The target is a CYTH domain-containing protein from Rhodospirillales.

Target sequence: MSFEIERRFLVCQDVHRLCVDGDRILQGYFSFDGQSKIRIRTRGDEAFLTIKGPRHGVTRTEYERNIPVPLAAAMLSRLPWNRLIQKTRYIIPHDGMDWEIDVFEGLNAGLIIAEIELAHAEQEITLPPWIGREVTYDDRYGNSNLSVDPISAWVRAA

Starting minibinder: DDDDDEDDDEELIKFLRKIIKFLKELLDDVKEEYEEAKKKGDGDGKKKAKYLLELIKELAELIKELKKWIRRIQEKRRRR

Predicted complex (target, then binder):
Amino acid sequence: MSFEIERRFLVCQDVHRLCVDGDRILQGYFSFDGQSKIRIRTRGDEAFLTIKGPRHGVTRTEYERNIPVPLAAAMLSRLPWNRLIQKTRYIIPHDGMDWEIDVFEGLNAGLIIAEIELAHAEQEITLPPWIGREVTYDDRYGNSNLSVDPISAWVRAA
Amino acid sequence: DDDDDEDDDEELIKFLRKIIKFLKELLDDVKEEYEEAKKKGDGDGKKKAKYLLELIKELAELIKELKKWIRRIQEKRRRR
């Protein structure tokens, strides 16, 4: 498996009109020790189990497999509802690249994150006009963190 | 460097065993739900029991697949 190199950005509000035919995503995380976790995700009519092992430097053992949607639903029902991530993912092409736009719902409603996958860390990208602040290195915007510390909790606390 | 590969395999096996344990606990919970739904015996209980039986099958198959993965890692090390 090769590395995924990703950059993440907050998104301006007006992008909603560009978001057509998104996939609804429901996902949750089960942790066993400090680093190992299972992610269960439903996306449209499919579901996935992703096993993330311990990190060794910049690499991490990953195993992903399709699972039946009813099995994913049963697993996700073991988590409190307030630890589930609800979002719709859209693909917006811009300047030859596909941007993934996640429009969050539930306890993270109001959050819109754009992600772009790169071939190399130094790859130049043309930022669309709806891109806001880069949050690539802000761990608070990671999905596993948002599942336990949603934006509804930080915006009101600040 | 060869030691690094063996450490990674052992870490993966340990992690897979934790996942299998979690799935077995979930399977036990689903089996209890199935037996309760079966005891009701009415139309709703019958529908729920059928649904739960399919989950039991899918959980059992997933656990079996992860055990196969552990065996493949272990056999790689033995050069069988």

Every structure and outcome here is a prediction, with no binding measurement behind it.

## Mutant 1

With E11S and L26G, the binder ranks lower than the starting design, our first baseline. Binder Glu11 only grazes target Pro54, whereas Leu26 rests against target Met75 and Arg78. The mutant cannot be placed reliably on the target, so its contacts are unknown. Glycine removes a hydrophobic side chain and tends to loosen helices, making L26G the likelier cause.

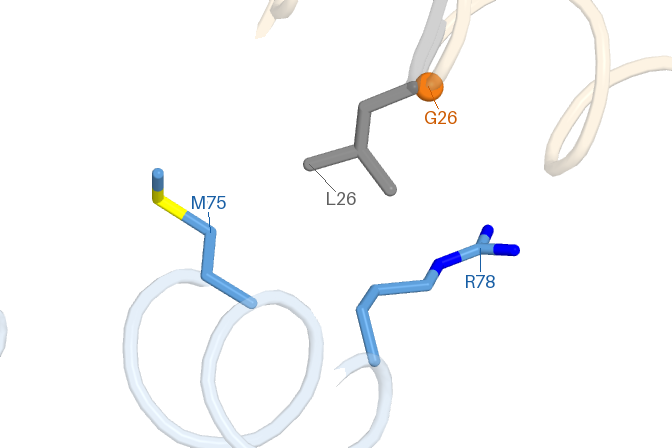
L26G near target Met75 and Arg78, with the old side chain gray, the new one orange and target residues blue. Only one of the repeated predictions is pictured each time, with dashes for its possible hydrogen bonds; some don't hold up in repeat predictions, and the text doesn't count them.

## Mutant 2

The pair D8M and K18H ranks worse than the baseline. Binder Asp8 hardly reaches target His56, while Lys18 lies against target Phe32 and forms a salt bridge with Asp33. Histidine is shorter and mostly uncharged, but the mutant's binding geometry is too uncertain to show what either edit does.

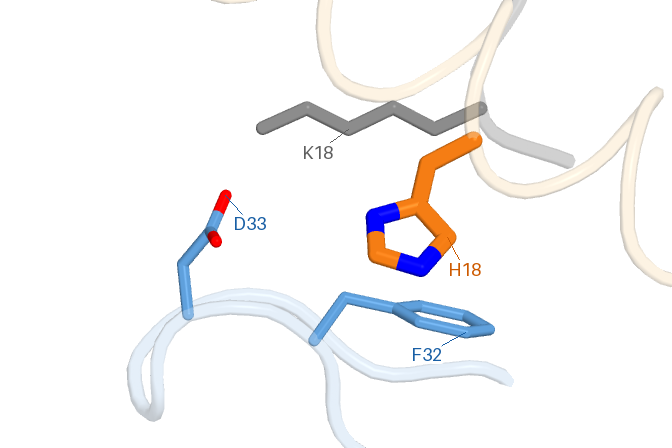
K18H beside target Phe32 and Asp33.

## Mutant 3

Together, F15N, F22I and E65D are predicted to be harmful. In the baseline, binder Phe15 nestles among target Phe32, Ser36, Lys37, Ile51 and Gly53, and Phe22 meets target Phe30. Binder Glu65 just brushes target Tyr63 and Arg65. No dependable arrangement emerges for the mutant. Polar asparagine plausibly suits the greasy site of Phe15 poorly, though the edits cannot be separated.

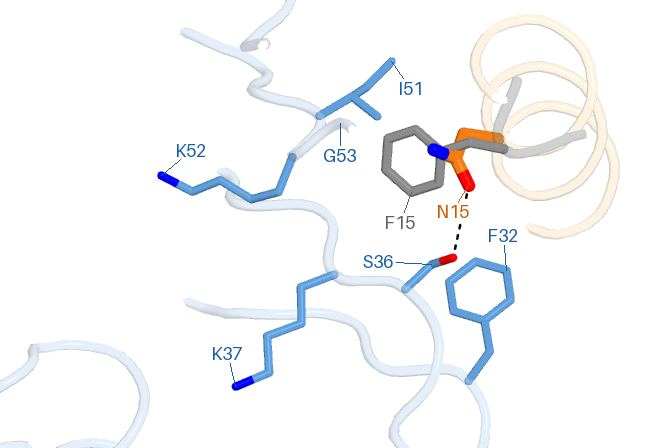
F15N among target Phe32, Ser36, Lys37, Ile51, Lys52 and Gly53.

## Mutant 4

The modelled interface deteriorates with L12V, F22H and L55M. Binder Leu12 has no consistent partner, but Phe22 touches target Phe30 and Leu55 covers target Pro70 and Leu71. The mutant's position is again unresolved. A more polar ring at 22 or a more flexible chain at 55 could weaken these hydrophobic contacts. The starting design remains the baseline.

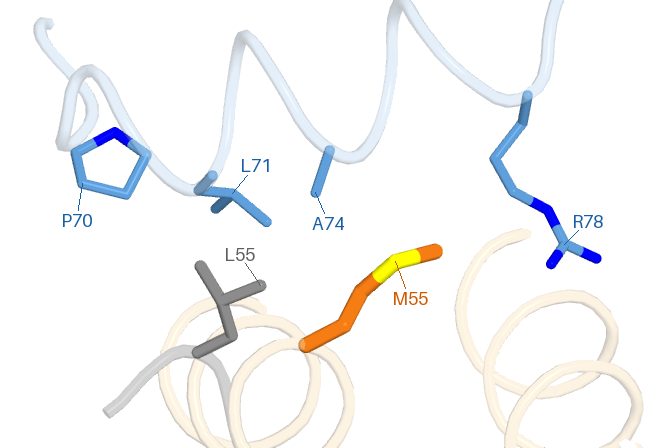
L55M near target Pro70, Leu71, Ala74 and Arg78.

## Mutant 5

Combining D8R and R17K gives a design that ranks higher. Binder Arg8 gives up the faint touch of Asp8 on target His56, and position 17 has no lasting contact before or after. Elsewhere, binder Glu65 settles against target Arg65. These contacts do little to explain the gain. Both edits enter the baseline.

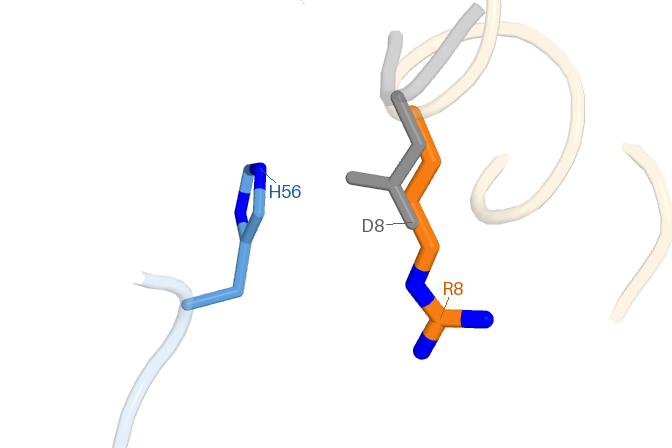
D8R near target His56.

## Mutant 6

The modelled interface improves greatly with L12A, I19A and V30F. At binder position 12, leucine's contact with target Thr61 gives way to a light touch on Met1. Ala19 keeps the partners of Ile19, target Phe32, Ile38 and Ile51, despite being smaller. Binder Phe30 lies against target Arg78, which valine scarcely reached.

Binder Phe15, Leu23 and Leu66 gain contacts with target Thr61, Ile38 and Ile51, respectively, while Phe15, Phe22 and Leu59 lose target Ser36, Phe32 and Leu71. Smaller side chains may let the first helix sit closer, and the new ring may add useful surface, but no edit can take sole credit. All three carry forward.

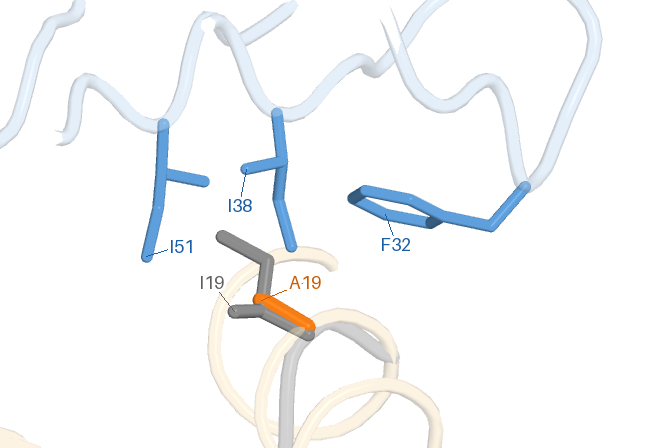
I19A facing target Phe32, Ile38 and Ile51.

## Mutant 7

On its own, L66R ranks much worse. Binder Leu66 sits snugly against target Ile51 and Tyr63, whereas arginine only skims them. Binder Arg8 also loses a baseline contact with target His56, and Ala19 loses target Ile38. A long, charged side chain probably fits this hydrophobic patch badly and disturbs the neighbouring helix. Leu66 stays.

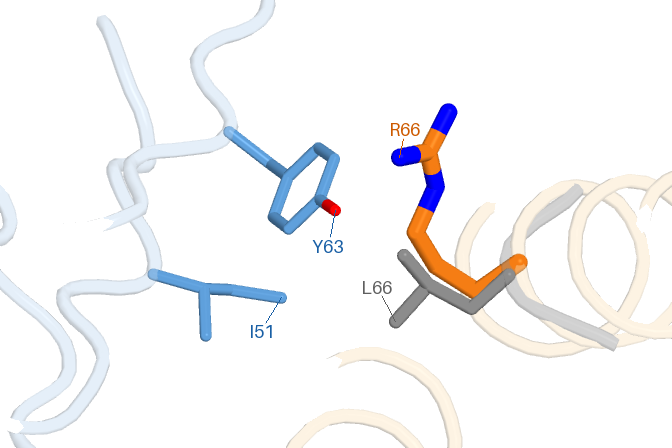
L66R beside target Ile51 and Tyr63.

## Mutant 8

The single edit L23Y is predicted to be very harmful. Binder Leu23 touches target Ile38, and tyrosine extends to Leu49 and Met75 as well. Meanwhile, binder Ala19 loses target Phe32, and Phe15 gains Phe32 and Ser36. More contact need not mean a better fit: the bulky ring may shift the helix, or its hydroxyl may be stranded among nonpolar groups. The baseline keeps leucine.

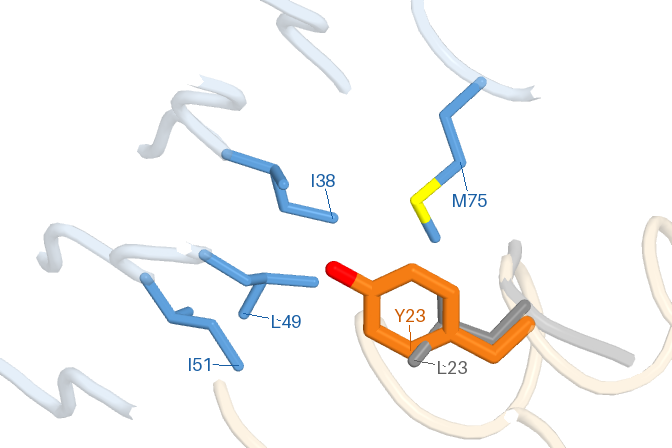
L23Y among target Ile38, Leu49, Ile51 and Met75.

## Mutant 9

A mutant carrying D29E, E33K and E65L ranks far lower. Binder Glu29 preserves the salt bridge to target Arg78, but Lys33 abandons the one Glu33 makes there. Binder Leu65 still touches target Arg65, without glutamate's salt bridge. Elsewhere, binder Phe22 gains target Phe32 and Leu23 loses target Ile38. Removing acidic partners from these arginines is a likely cost, and none of the edits is kept.

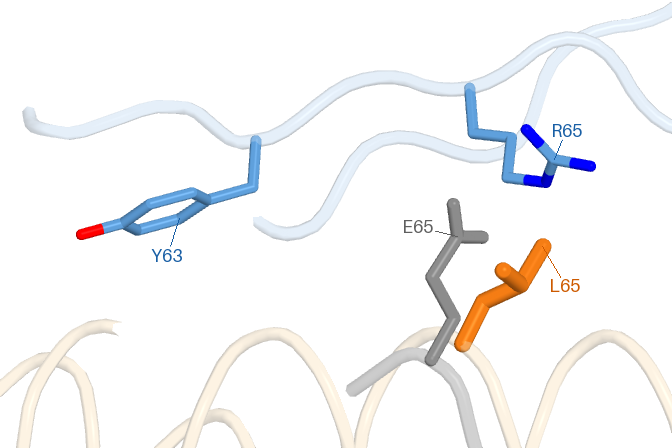
E65L beside target Tyr63 and Arg65.

## Mutant 10

With L16I, F22L and L55G, the modelled interface deteriorates sharply. Binder position 16 loses target Tyr63. Leu22 retains target Phe30 and Ile38 and adds Phe32. Binder Leu55 spans target Pro70, Leu71 and Ala74, but glycine keeps only a trace of contact with Leu71.

Binder Leu26 also leaves target Met75 and Arg78, although Phe15, Asp29 and Phe30 pick up contacts with target Ser36, Arg78 and Met75, respectively. Uncovering the target helix at binder position 55 may be the main cost, but the other edits could contribute. The baseline stands.

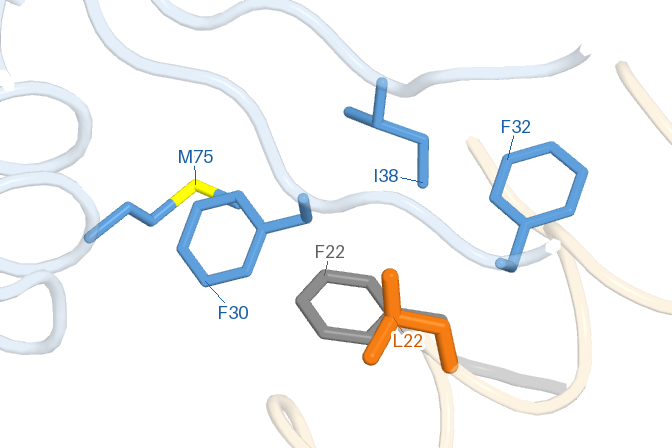
F22L among target Phe30, Phe32, Ile38 and Met75.

## Mutant 11

R8E with L26K ranks below the baseline. Binder Arg8 contacts target Phe3 and His56, while glutamate holds neither. Lys26 only brushes target Met75, where leucine engages both Met75 and Arg78. Binder Ala19 loses target Ile38, and the salt bridge from Asp29 to target Arg78 disappears. Lysine's charge may be unwelcome beside that arginine, and both lysine and the earlier glycine sacrifice hydrophobic surface.

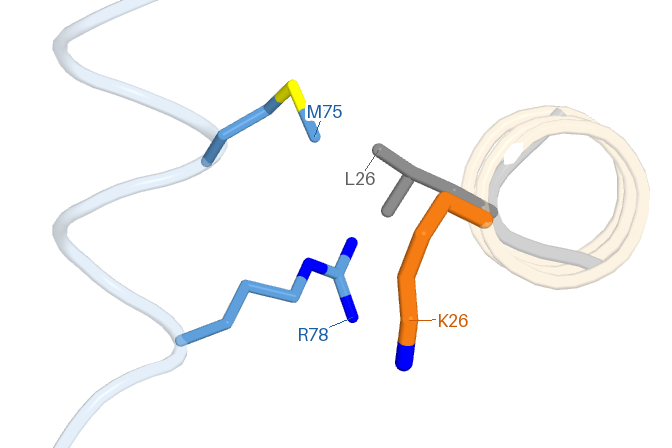
L26K near target Met75 and Arg78.

## Mutant 12

F15L alone is predicted to be helpful. Binder Phe15 contacts target Met1, Ile51, Gly53 and Thr61, and leucine trades Met1 for Lys52 while keeping the rest. Binder Phe22 regains target Phe32, and Arg8 loses target His56. Leucine may fit more easily against this target strand while supplying the hydrophobic character that asparagine lacks. It joins the baseline.

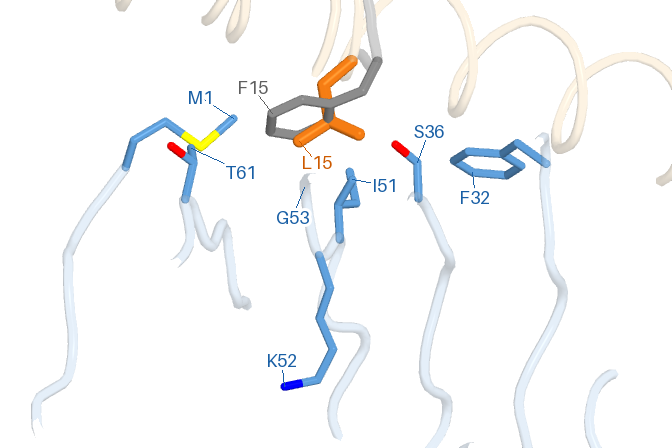
F15L among target Met1, Phe32, Ser36, Ile51, Lys52, Gly53 and Thr61.

## Mutant 13

The design ranks better with L62V and W69E. Binder position 62 switches from target Ile67 to Arg65. Glu69 keeps tryptophan's contact with target Tyr63, adds one with Met1 and hydrogen bonds to the Met1 backbone. Binder Leu23 also reaches target Leu49. A carboxylate may suit the exposed end of the target chain better than a large ring, though L62V could share the credit. Both are carried forward.

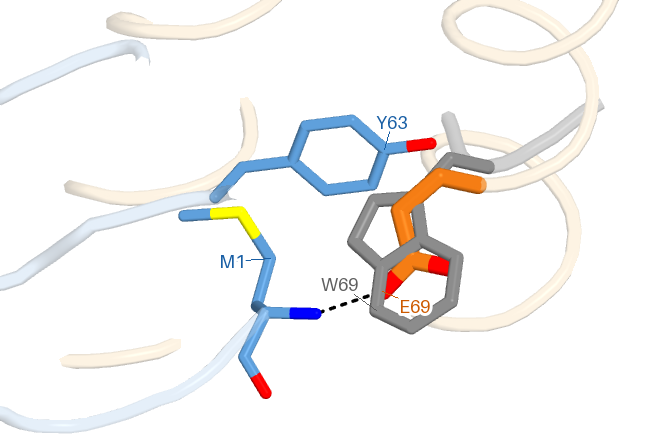
W69E beside target Met1 and Tyr63.

## Mutant 14

K18L and L66I together leave the ranking essentially unchanged. Binder Leu18 touches target Phe32 and Asp33 but cannot form lysine's salt bridge. Ile66 meets target Ile51 and Tyr63 just as leucine does. The salt bridge therefore looks dispensable in this setting, and isoleucine preserves the nonpolar contact at 66. The baseline is retained.

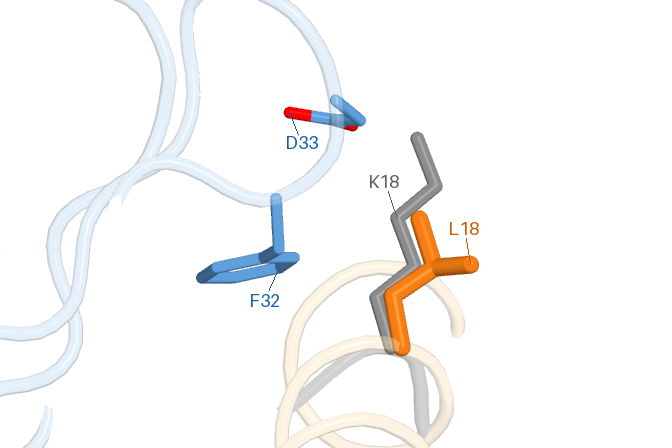
K18L beside target Phe32 and Asp33.

## Mutant 15

A12E with L66A is predicted to be harmless, with no clear gain. Binder Glu12 keeps target Met1 and adds Thr61, while Ala66 loses target Ile51 and hardly meets Tyr63. Binder Glu11 loses its hydrogen bond to target Thr61, and Leu23 loses target Leu49. Unless the edits offset each other, this suggests that arginine's problem at 66 is its charge or length more than lost contact. Neither edit is adopted.

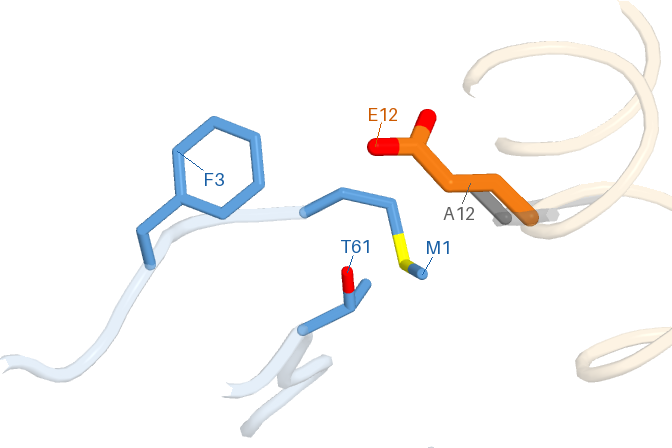
A12E near target Met1, Phe3 and Thr61.

## Mutant 16

The mutant with R8K and E11K ranks about level with the baseline. Binder Lys8 makes a weaker contact with target Phe3 than arginine does, and Lys11 gives up glutamate's hydrogen bonds to target His56 and Thr61. Such bonds may add little at an interface edge, where water competes for them. The baseline does not change.

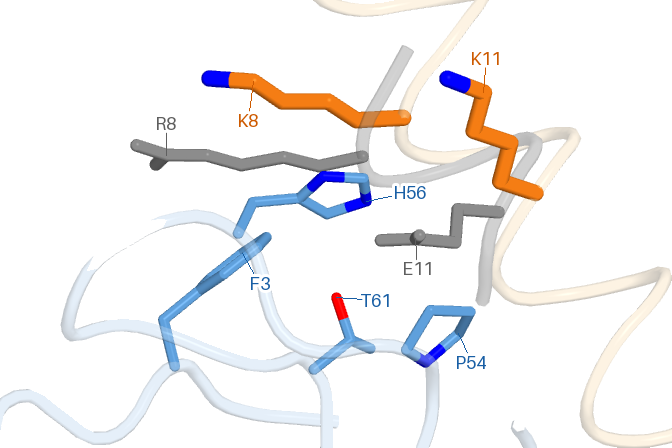
E11K and R8K near target Phe3, Pro54, His56 and Thr61.

## Mutant 17

F30W makes no appreciable difference to the ranking. The larger binder ring moves from target Arg78 to Leu71 and Ala74, while binder Leu55 loses Leu71. Tryptophan seems to take over surface that is already covered, which may explain the even trade. Phenylalanine remains.

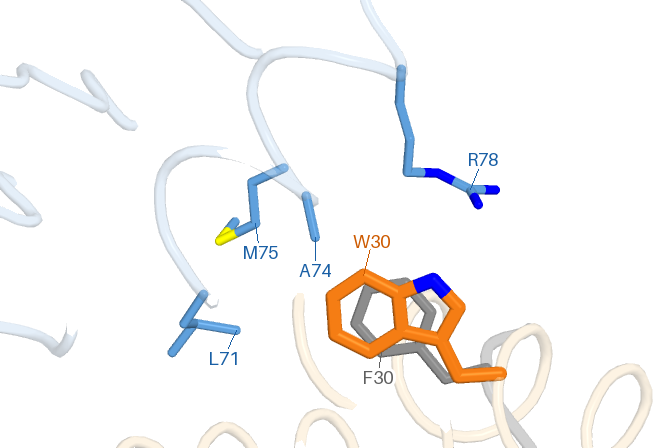
F30W near target Leu71, Ala74, Met75 and Arg78.

## Mutant 18

L16F is predicted to be neutral. Binder position 16 keeps target Tyr63 and exchanges Met1 for Ile51. Binder Glu11 and Leu15 gain target Pro54 and Thr61, respectively, but Leu23 loses target Leu49, and Glu69 loses target Met1 along with the backbone hydrogen bond. Gains and losses appear to cancel, and Leu16 stays.

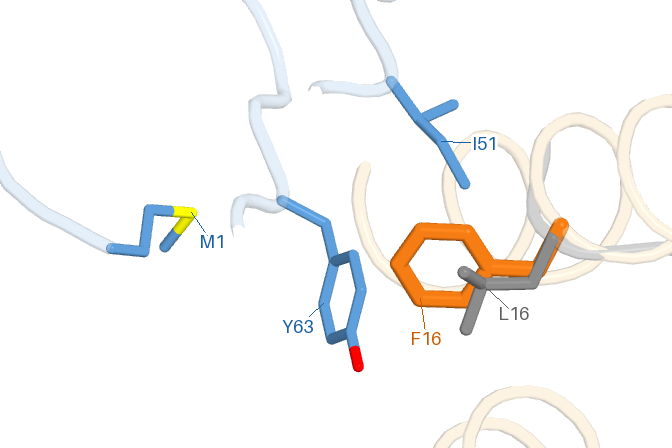
L16F among target Met1, Ile51 and Tyr63.

## What the predictions favor

The best design is mutant 13, which carries D8R, L12A, F15L, R17K, I19A, V30F, L62V and W69E. It ranks far above the start, and its interface is predicted with confidence.

Final sequence: DDDDDEDRDEEAIKLLKKAIKFLKELLDDFKEEYEEAKKKGDGDGKKKAKYLLELIKELAEVIKELKKEIRRIQEKRRRR

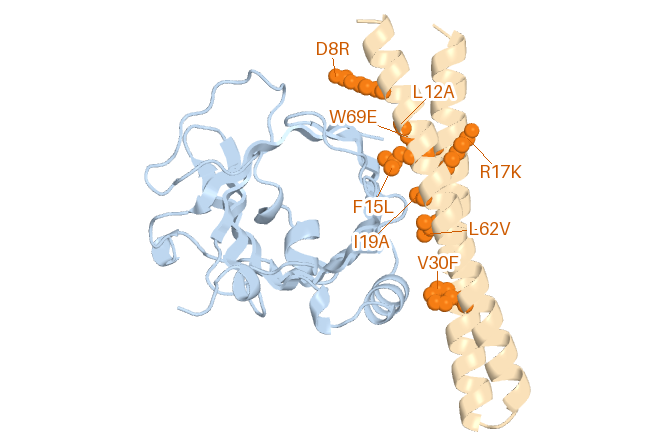
The final complex, with the target pale blue, the binder pale orange and side chains that differ from the start as orange spheres.

The predictions favor a closely fitted hydrophobic core over target Phe30, Phe32, Ile38, Leu49 and Ile51. On the binder's first helix, that means leucine at 15 and 23, alanine at 19 and phenylalanine at 22, although the last two are judged only alongside other edits. Binder position 66 prefers a nonpolar side chain facing target Ile51 and Tyr63, with some freedom in size.

The target helix from Pro70 to Arg78 appears to want cover from binder Leu26, Leu55 and an aromatic residue at 30. Acidic binder residues are favored at 29 and 33 beside target Arg78, at 65 beside target Arg65, and at 69 near the target Met1 backbone. Binder positions 8, 11, 12 and 18 look more forgiving in the later designs.

The clearest things to avoid are tyrosine at binder position 23 and arginine at 66, each predicted to be very harmful alone. Combined edits also argue against polar residues at 15 or 22, glycine at 26 or 55, and positive charge next to target Arg78.